# Reshaping a minibinder for an Acidipropionibacterium aminotransferase

Our target was a DegT/DnrJ/EryC1/StrS aminotransferase family protein from Acidipropionibacterium. The site spanned helices and loops, mixing hydrophobic side chains, accessible backbone and acidic patches.

Target sequence: MALGRQALGLAARGLRDAGRRTVLVPAFSCQTMVTPWELEGMAVNRVPVGPDLLMSPGELSGRLGTCLDGGEIPAVLHCETFGVRAGAELDAVLVEAAGRCVPVVVDRTHSFLAGEADPGRVEVVSTRKLLAVPEVAWIRGLPEAGLRGPRAWLDDRLTDARERFLEAPGVESFEAAEDLADEAWTPVPPHPDALAAMSGFDVEEFAGRIGETRRQILDRVPGLDVVNPGAACPLVIRSPRAGAMADELFGHGIVGPIHWDRPDHLPVGLNWPDDLLCLPAVLEESRIDVAVEVLGR

The starting binder, a helical protein of 84 residues: SKRKIRYMKELLKEIIEEVKEVMEETESSEEMEEVIEEVEEEMEDEEDEEKLKRLFSALKYFIIKYGLLSNGIASLIFNFQMMM

Predicted structure:
Amino acid sequence: MALGRQALGLAARGLRDAGRRTVLVPAFSCQTMVTPWELEGMAVNRVPVGPDLLMSPGELSGRLGTCLDGGEIPAVLHCETFGVRAGAELDAVLVEAAGRCVPVVVDRTHSFLAGEADPGRVEVVSTRKLLAVPEVAWIRGLPEAGLRGPRAWLDDRLTDARERFLEAPGVESFEAAEDLADEAWTPVPPHPDALAAMSGFDVEEFAGRIGETRRQILDRVPGLDVVNPGAACPLVIRSPRAGAMADELFGHGIVGPIHWDRPDHLPVGLNWPDDLLCLPAVLEESRIDVAVEVLGR
Amino acid sequence: SKRKIRYMKELLKEIIEEVKEVMEETESSEEMEEVIEEVEEEMEDEEDEEKLKRLFSALKYFIIKYGLLSNGIASLIFNFQMMM
């Protein structure tokens, strides 16, 4: 598949067809992680997150209980945001939910570099965030019937635009095809070269470089409040100075990722973090020296 | 946001500068030079986040297509993608 939203769309359709009408999702999530469920007509229940940016175990357990006591079996979307793995308490809630026939879909977009999947769960991955290749997305653990989208989403315009791009590659023809692919919330083919580029990318070497950058910063700046310890993902720290640090780093030409904007649809009373600093995935040694100076103040 | 657009533009500029260095070392094609010129022209006064994401996606595709990906460029691409 071309986009992660399309892999989530397959999961949403399969679970809706199996009779699920509600999905429990982390409140800290981007809109593209939520929209596929809404498009399939599912009710979205946003679960408050804790300091690790994962769903609060108590809040998830309570909302699961409410659904199950009401005679409804919901689905759960568990996102390993910034590569953070579920702690023992959250994992116990997810395991208990699965044991009560609650389907758990795990989005491993930020964590797939770190190791093996859980074979008992449906998993969704998009390479867009962590690999320097054209985006490819996949879903694992879904029954084969759920992997077949309706024919109504075979859009001749996208096929024609991609054929024109292949015949005359350029920025304008790429953008024309990309615009049509971005309108799709159902499965479309990935870019022609995406699978070949992914096969040629040394994922293990790149994950090692991320880990080395993290290690050098953490060894030289003790006492940082690390959101994602041990993750094969860019270093994320929490600080009341996060905004000031980001601006100072930018003044030195060091630009890290910025986390998602607060969604318009986030219920009043649910918090959105404003104290996170995401650092670049990989930094050369001279740039690490600058980052250490900024962080150590 | 205005901060996000500023960061996106700076990352695109850094990617383009790194690509230009690789191109000097590898005798790259005239086609890639045209891609870079078009991206630079379109991004200069652009303030639309979605347009910048689209320009990035095009630039990334052609970097890979023409074999210009380096460890430095891959890291910059990664940083941009996390903002998407």

Every structure and binding outcome here came from computational prediction, and none was measured. Each round tested one binder mutation against the best design so far, the parent sequence.

## Round 1: alanine 58 to valine

Changing alanine 58 to valine was predicted to be harmless but no better, so the parent sequence stayed. In the binder's third helix, alanine touched target Phe174. Valine also reached target Val171, but binder Val35 lost that residue and binder Arg54 lost target Glu175, perhaps cancelling the gain.

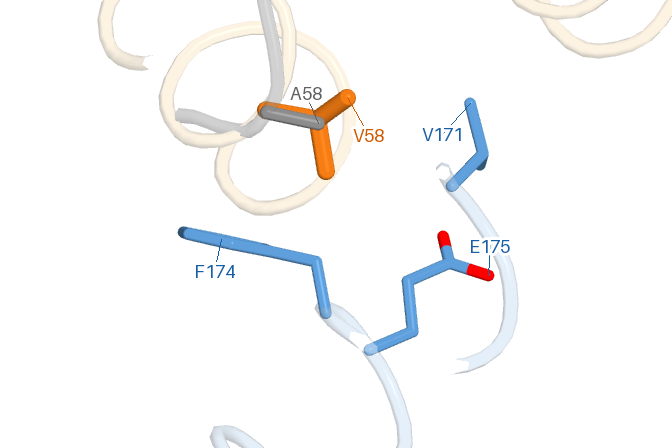
Alanine 58 (gray, old) to valine (orange, new), with target Val171, Phe174 and Glu175 in blue. Only one of the repeated predictions is pictured each time, with dashes for its possible hydrogen bonds; the text follows the consensus of the predictions, so the two can differ.

## Round 2: serine 75 to aspartate

The mutation of serine 75 to aspartate ranked about the same and was not kept. This fourth-helix position traded a hydrogen bond to the backbone of target Val282 for a salt bridge with target Arg209, apparently an even exchange.

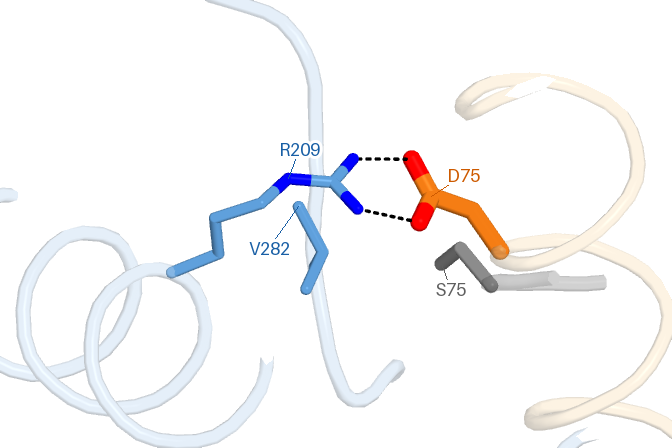
Serine 75 to aspartate, with target Arg209 and Val282.

## Round 3: asparagine 79 to tyrosine

With asparagine 79 changed to tyrosine, predicted affinity fell sharply, and the mutation was dropped. From the fourth helix, asparagine had rested against target Pro280 and hydrogen-bonded to the backbone of Ala281. The variant could not be placed reliably on the target, so crowding by the ring was only a possible explanation.

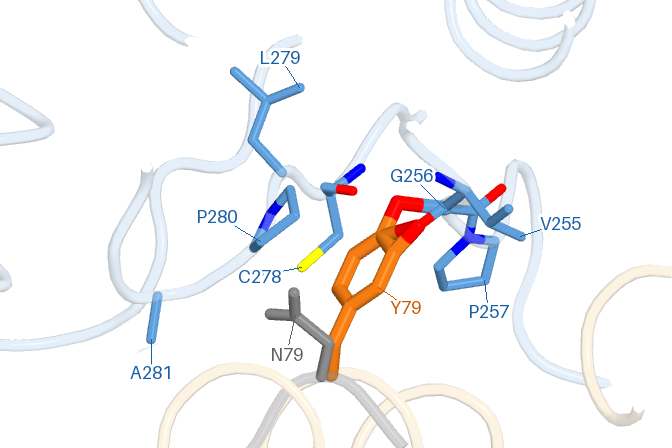
Asparagine 79 to tyrosine, with target residues including Pro257, Pro280 and Ala281.

## Round 4: asparagine 79 to aspartate

Changing asparagine 79 to aspartate was predicted to be helpful, and it entered the parent sequence. Aspartate, similar in size, preserved both of asparagine's interactions and also met target Pro257. Elsewhere, the backbone of binder Ser1 gained a hydrogen bond to target Asp261. A snugger fit between the prolines may have contributed; no salt bridge appeared for the new charge.

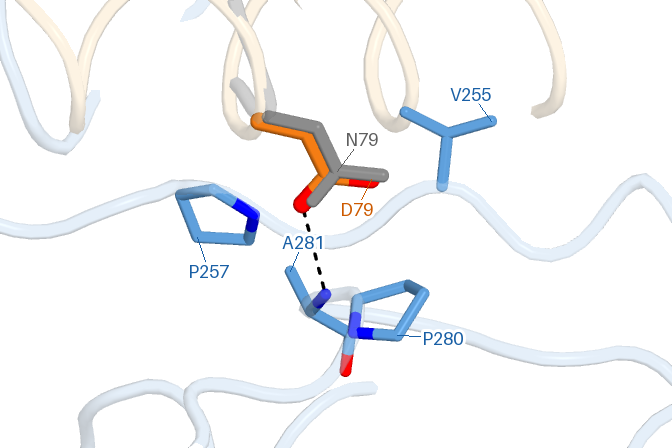
Asparagine 79 to aspartate, with target Val255, Pro257, Pro280 and Ala281.

## Round 5: methionine 82 to alanine

The mutation of methionine 82 to alanine ranked far worse and was discarded. Near the end of the fourth helix, methionine had reached target Phe82 and Pro257, whereas alanine only grazed target Lys129 and Ile258. Removing the long, flexible side chain probably left a hydrophobic hollow unfilled.

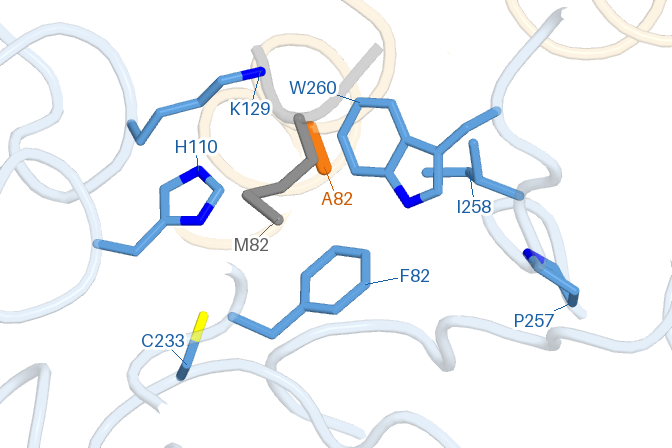
Binder methionine 82 to alanine, with target residues including Phe82, Lys129, Pro257 and Ile258.

## Round 6: arginine 6 to tryptophan

Changing arginine 6 to tryptophan was predicted to be harmful, so arginine stayed. Both side chains lay against target Phe250 from the first helix, but only arginine formed a salt bridge with target Asp247. Binder Tyr7 also lost its hydrogen bond to the backbone of target Ala246. The large ring apparently could not repay those polar losses.

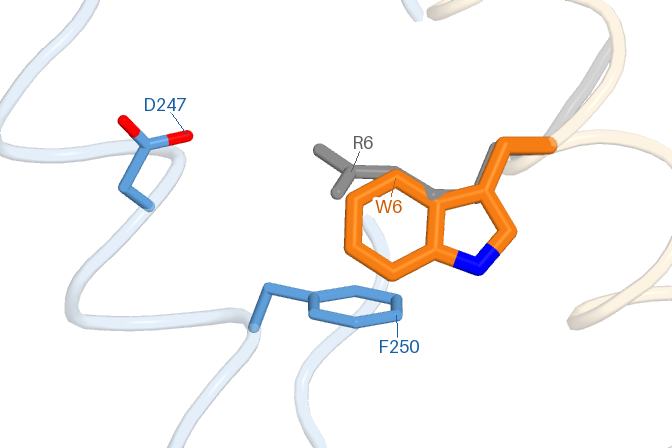
Arginine 6 to tryptophan, with target Asp247 and Phe250.

## Round 7: serine 75 to threonine

Predicted affinity fell on changing serine 75 to threonine, and serine remained. A hydrogen bond to the backbone of target Val282 gave way to simple contact with that residue. Aspartate had lost the same bond harmlessly, but with a salt bridge in return. Threonine offered no such compensation, and its branched shape may also have suited the helix less.

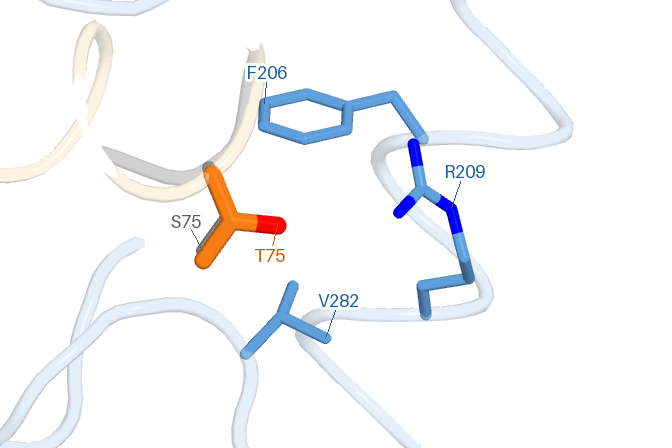
Serine 75 to threonine, with target Phe206, Arg209 and Val282.

## Round 8: methionine 83 to lysine

Changing methionine 83 to lysine was predicted to be very harmful and was rejected. This fourth-helix methionine had covered target Pro257 and Ile258; lysine held only Ile258, and binder Tyr7 and Glu10 lost touch with target Val255. A charged tip was probably a poor match for this nonpolar patch.

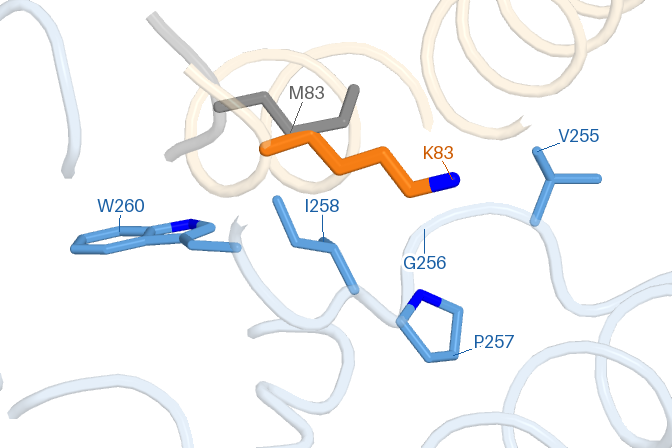
Methionine 83 to lysine, with target residues including Val255, Pro257 and Ile258.

## Round 9: alanine 58 to phenylalanine

With alanine 58 changed to phenylalanine, predicted affinity rose, and Phe58 joined Asp79 in the parent sequence. The ring retained target Phe174 and extended to Phe165, Gly170 and Val171. Binder Glu38 gained a hydrogen bond to the backbone of target Val171, while binder Glu42 no longer sat close to the like-charged target Glu175. The aromatic ring seemed to span a patch that valine had been too small to cover.

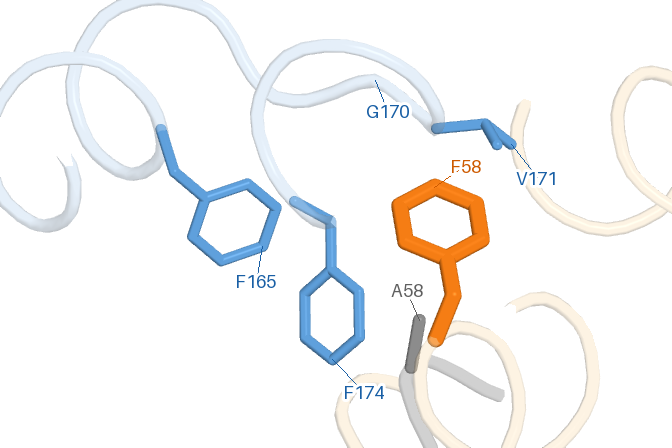
Alanine 58 to phenylalanine, with target Phe165, Gly170, Val171 and Phe174.

## Round 10: aspartate 79 to arginine

The mutation of aspartate 79 to arginine ranked far worse, so aspartate stayed. It had fitted against target Pro257, Pro280 and the Ala281 backbone, whereas arginine yielded no trustworthy arrangement of the complex. Together with the tyrosine result, this suggested a size limit, although reversing the charge could also have mattered.

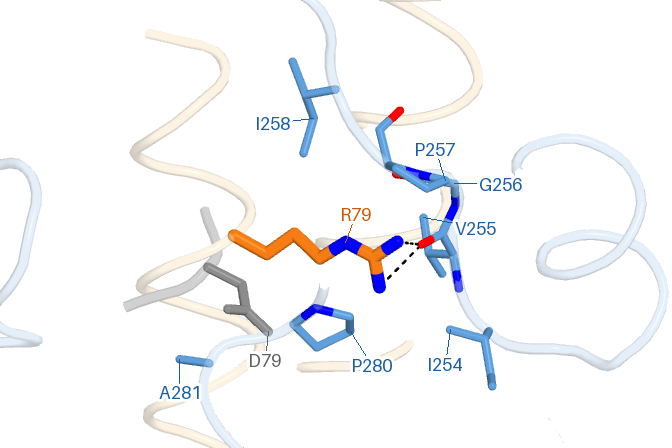
Aspartate 79 to arginine, with target residues including Pro257, Pro280 and Ala281.

## Round 11: phenylalanine 78 to arginine

Predicted affinity fell steeply on changing phenylalanine 78 to arginine, and the parent sequence stood. The fourth-helix ring had nestled among target Lys129, Leu130, Phe206, Ile210, Pro234 and Ala281. Arginine reached only target Leu130, Leu131 and Phe206. It probably filled this largely hydrophobic pocket poorly and paid a price for taking its charge out of water.

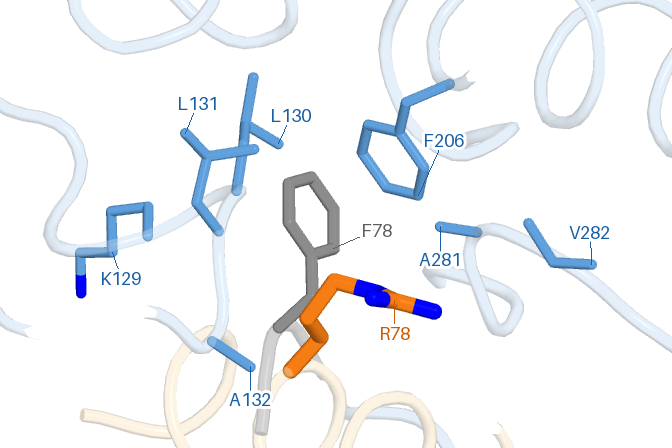
Phenylalanine 78 to arginine, with target residues including Leu130, Leu131 and Phe206.

## Round 12: lysine 51 to tryptophan

Changing lysine 51 to tryptophan left predicted affinity about level and was not carried forward. In the third helix, tryptophan still touched target Glu175 and added Val171, but gave up lysine's salt bridge to Glu175. Binder Arg6 also lost its bridge to target Asp247. Hydrophobic gains may have balanced the electrostatic losses.

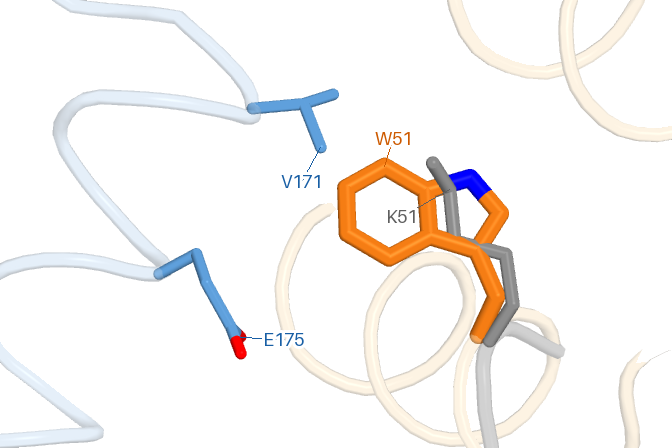
Lysine 51 to tryptophan, with target Val171 and Glu175.

## Round 13: phenylalanine 78 to tyrosine

The mutation of phenylalanine 78 to tyrosine ranked better and entered the parent sequence. Unlike arginine, tyrosine preserved the ring's contacts, except with target Lys129. Binder Lys60 gained a hydrogen bond to the backbone of target Leu131 and contact with Ala132. The new hydroxyl had no evident bonding partner, so the benefit may have been indirect.

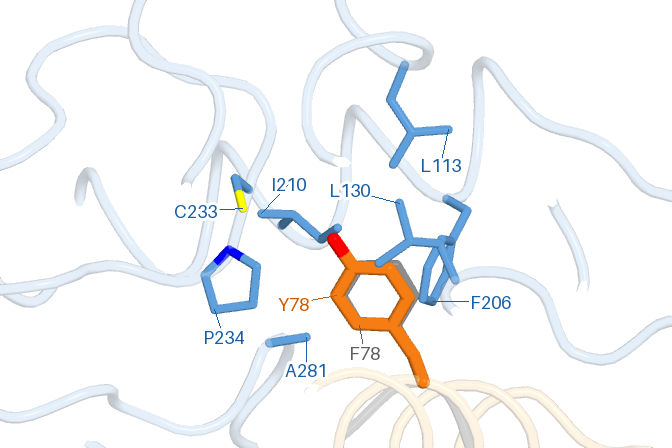
Phenylalanine 78 to tyrosine, with target residues including Leu130, Phe206, Ile210 and Pro234.

## Round 14: tyrosine 61 to phenylalanine

Changing tyrosine 61 to phenylalanine was predicted to be harmless, but brought no gain and was left out. Either ring leaned on target Phe165 from the third helix, and phenylalanine also touched Phe174. The hydroxyl appeared dispensable in this parent sequence.

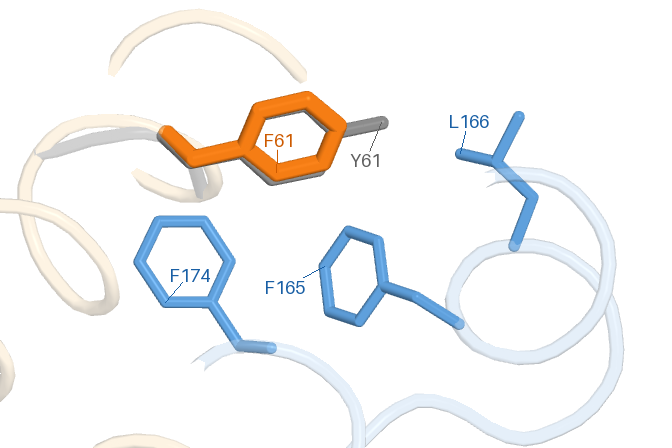
Tyrosine 61 to phenylalanine, with target Phe165, Leu166 and Phe174.

## The resulting design

The best design combined asparagine 79 to aspartate, alanine 58 to phenylalanine and phenylalanine 78 to tyrosine. It ranked far better than the start, and its interface was predicted with confidence.

Final sequence: SKRKIRYMKELLKEIIEEVKEVMEETESSEEMEEVIEEVEEEMEDEEDEEKLKRLFSFLKYFIIKYGLLSNGIASLIYDFQMMM

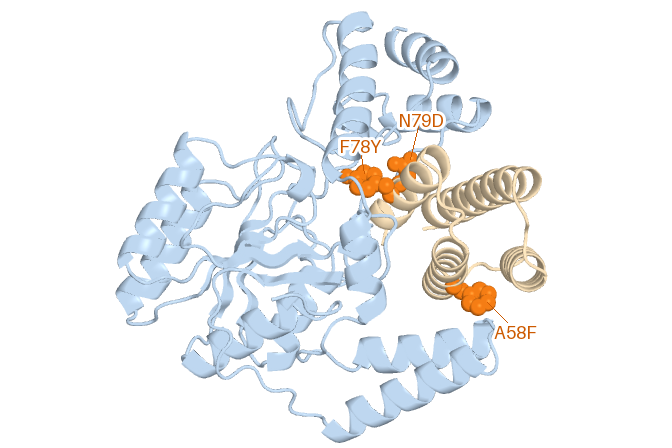
The final complex, with the target pale blue, the binder pale orange and the changed side chains Phe58, Tyr78 and Asp79 as orange spheres.

## What this target wanted from a binder

The predictions were most sensitive to the binder's fourth helix. They favored an aromatic ring at position 78, preferably tyrosine, a compact polar residue at 79, preferably aspartate, and long, nonpolar methionines at 82 and 83. Elsewhere on the binder, they favored phenylalanine at 58 to span target Phe165 and Phe174, and arginine at 6 to pair with target Asp247.

The predictions tolerated binder Trp51, Phe61 and Asp75 without rewarding them, and disfavored Trp6 and Thr75. They argued most strongly for avoiding bulky residues at 79, truncation at 82, and positive charge at the hydrophobic contacts of 78 and 83.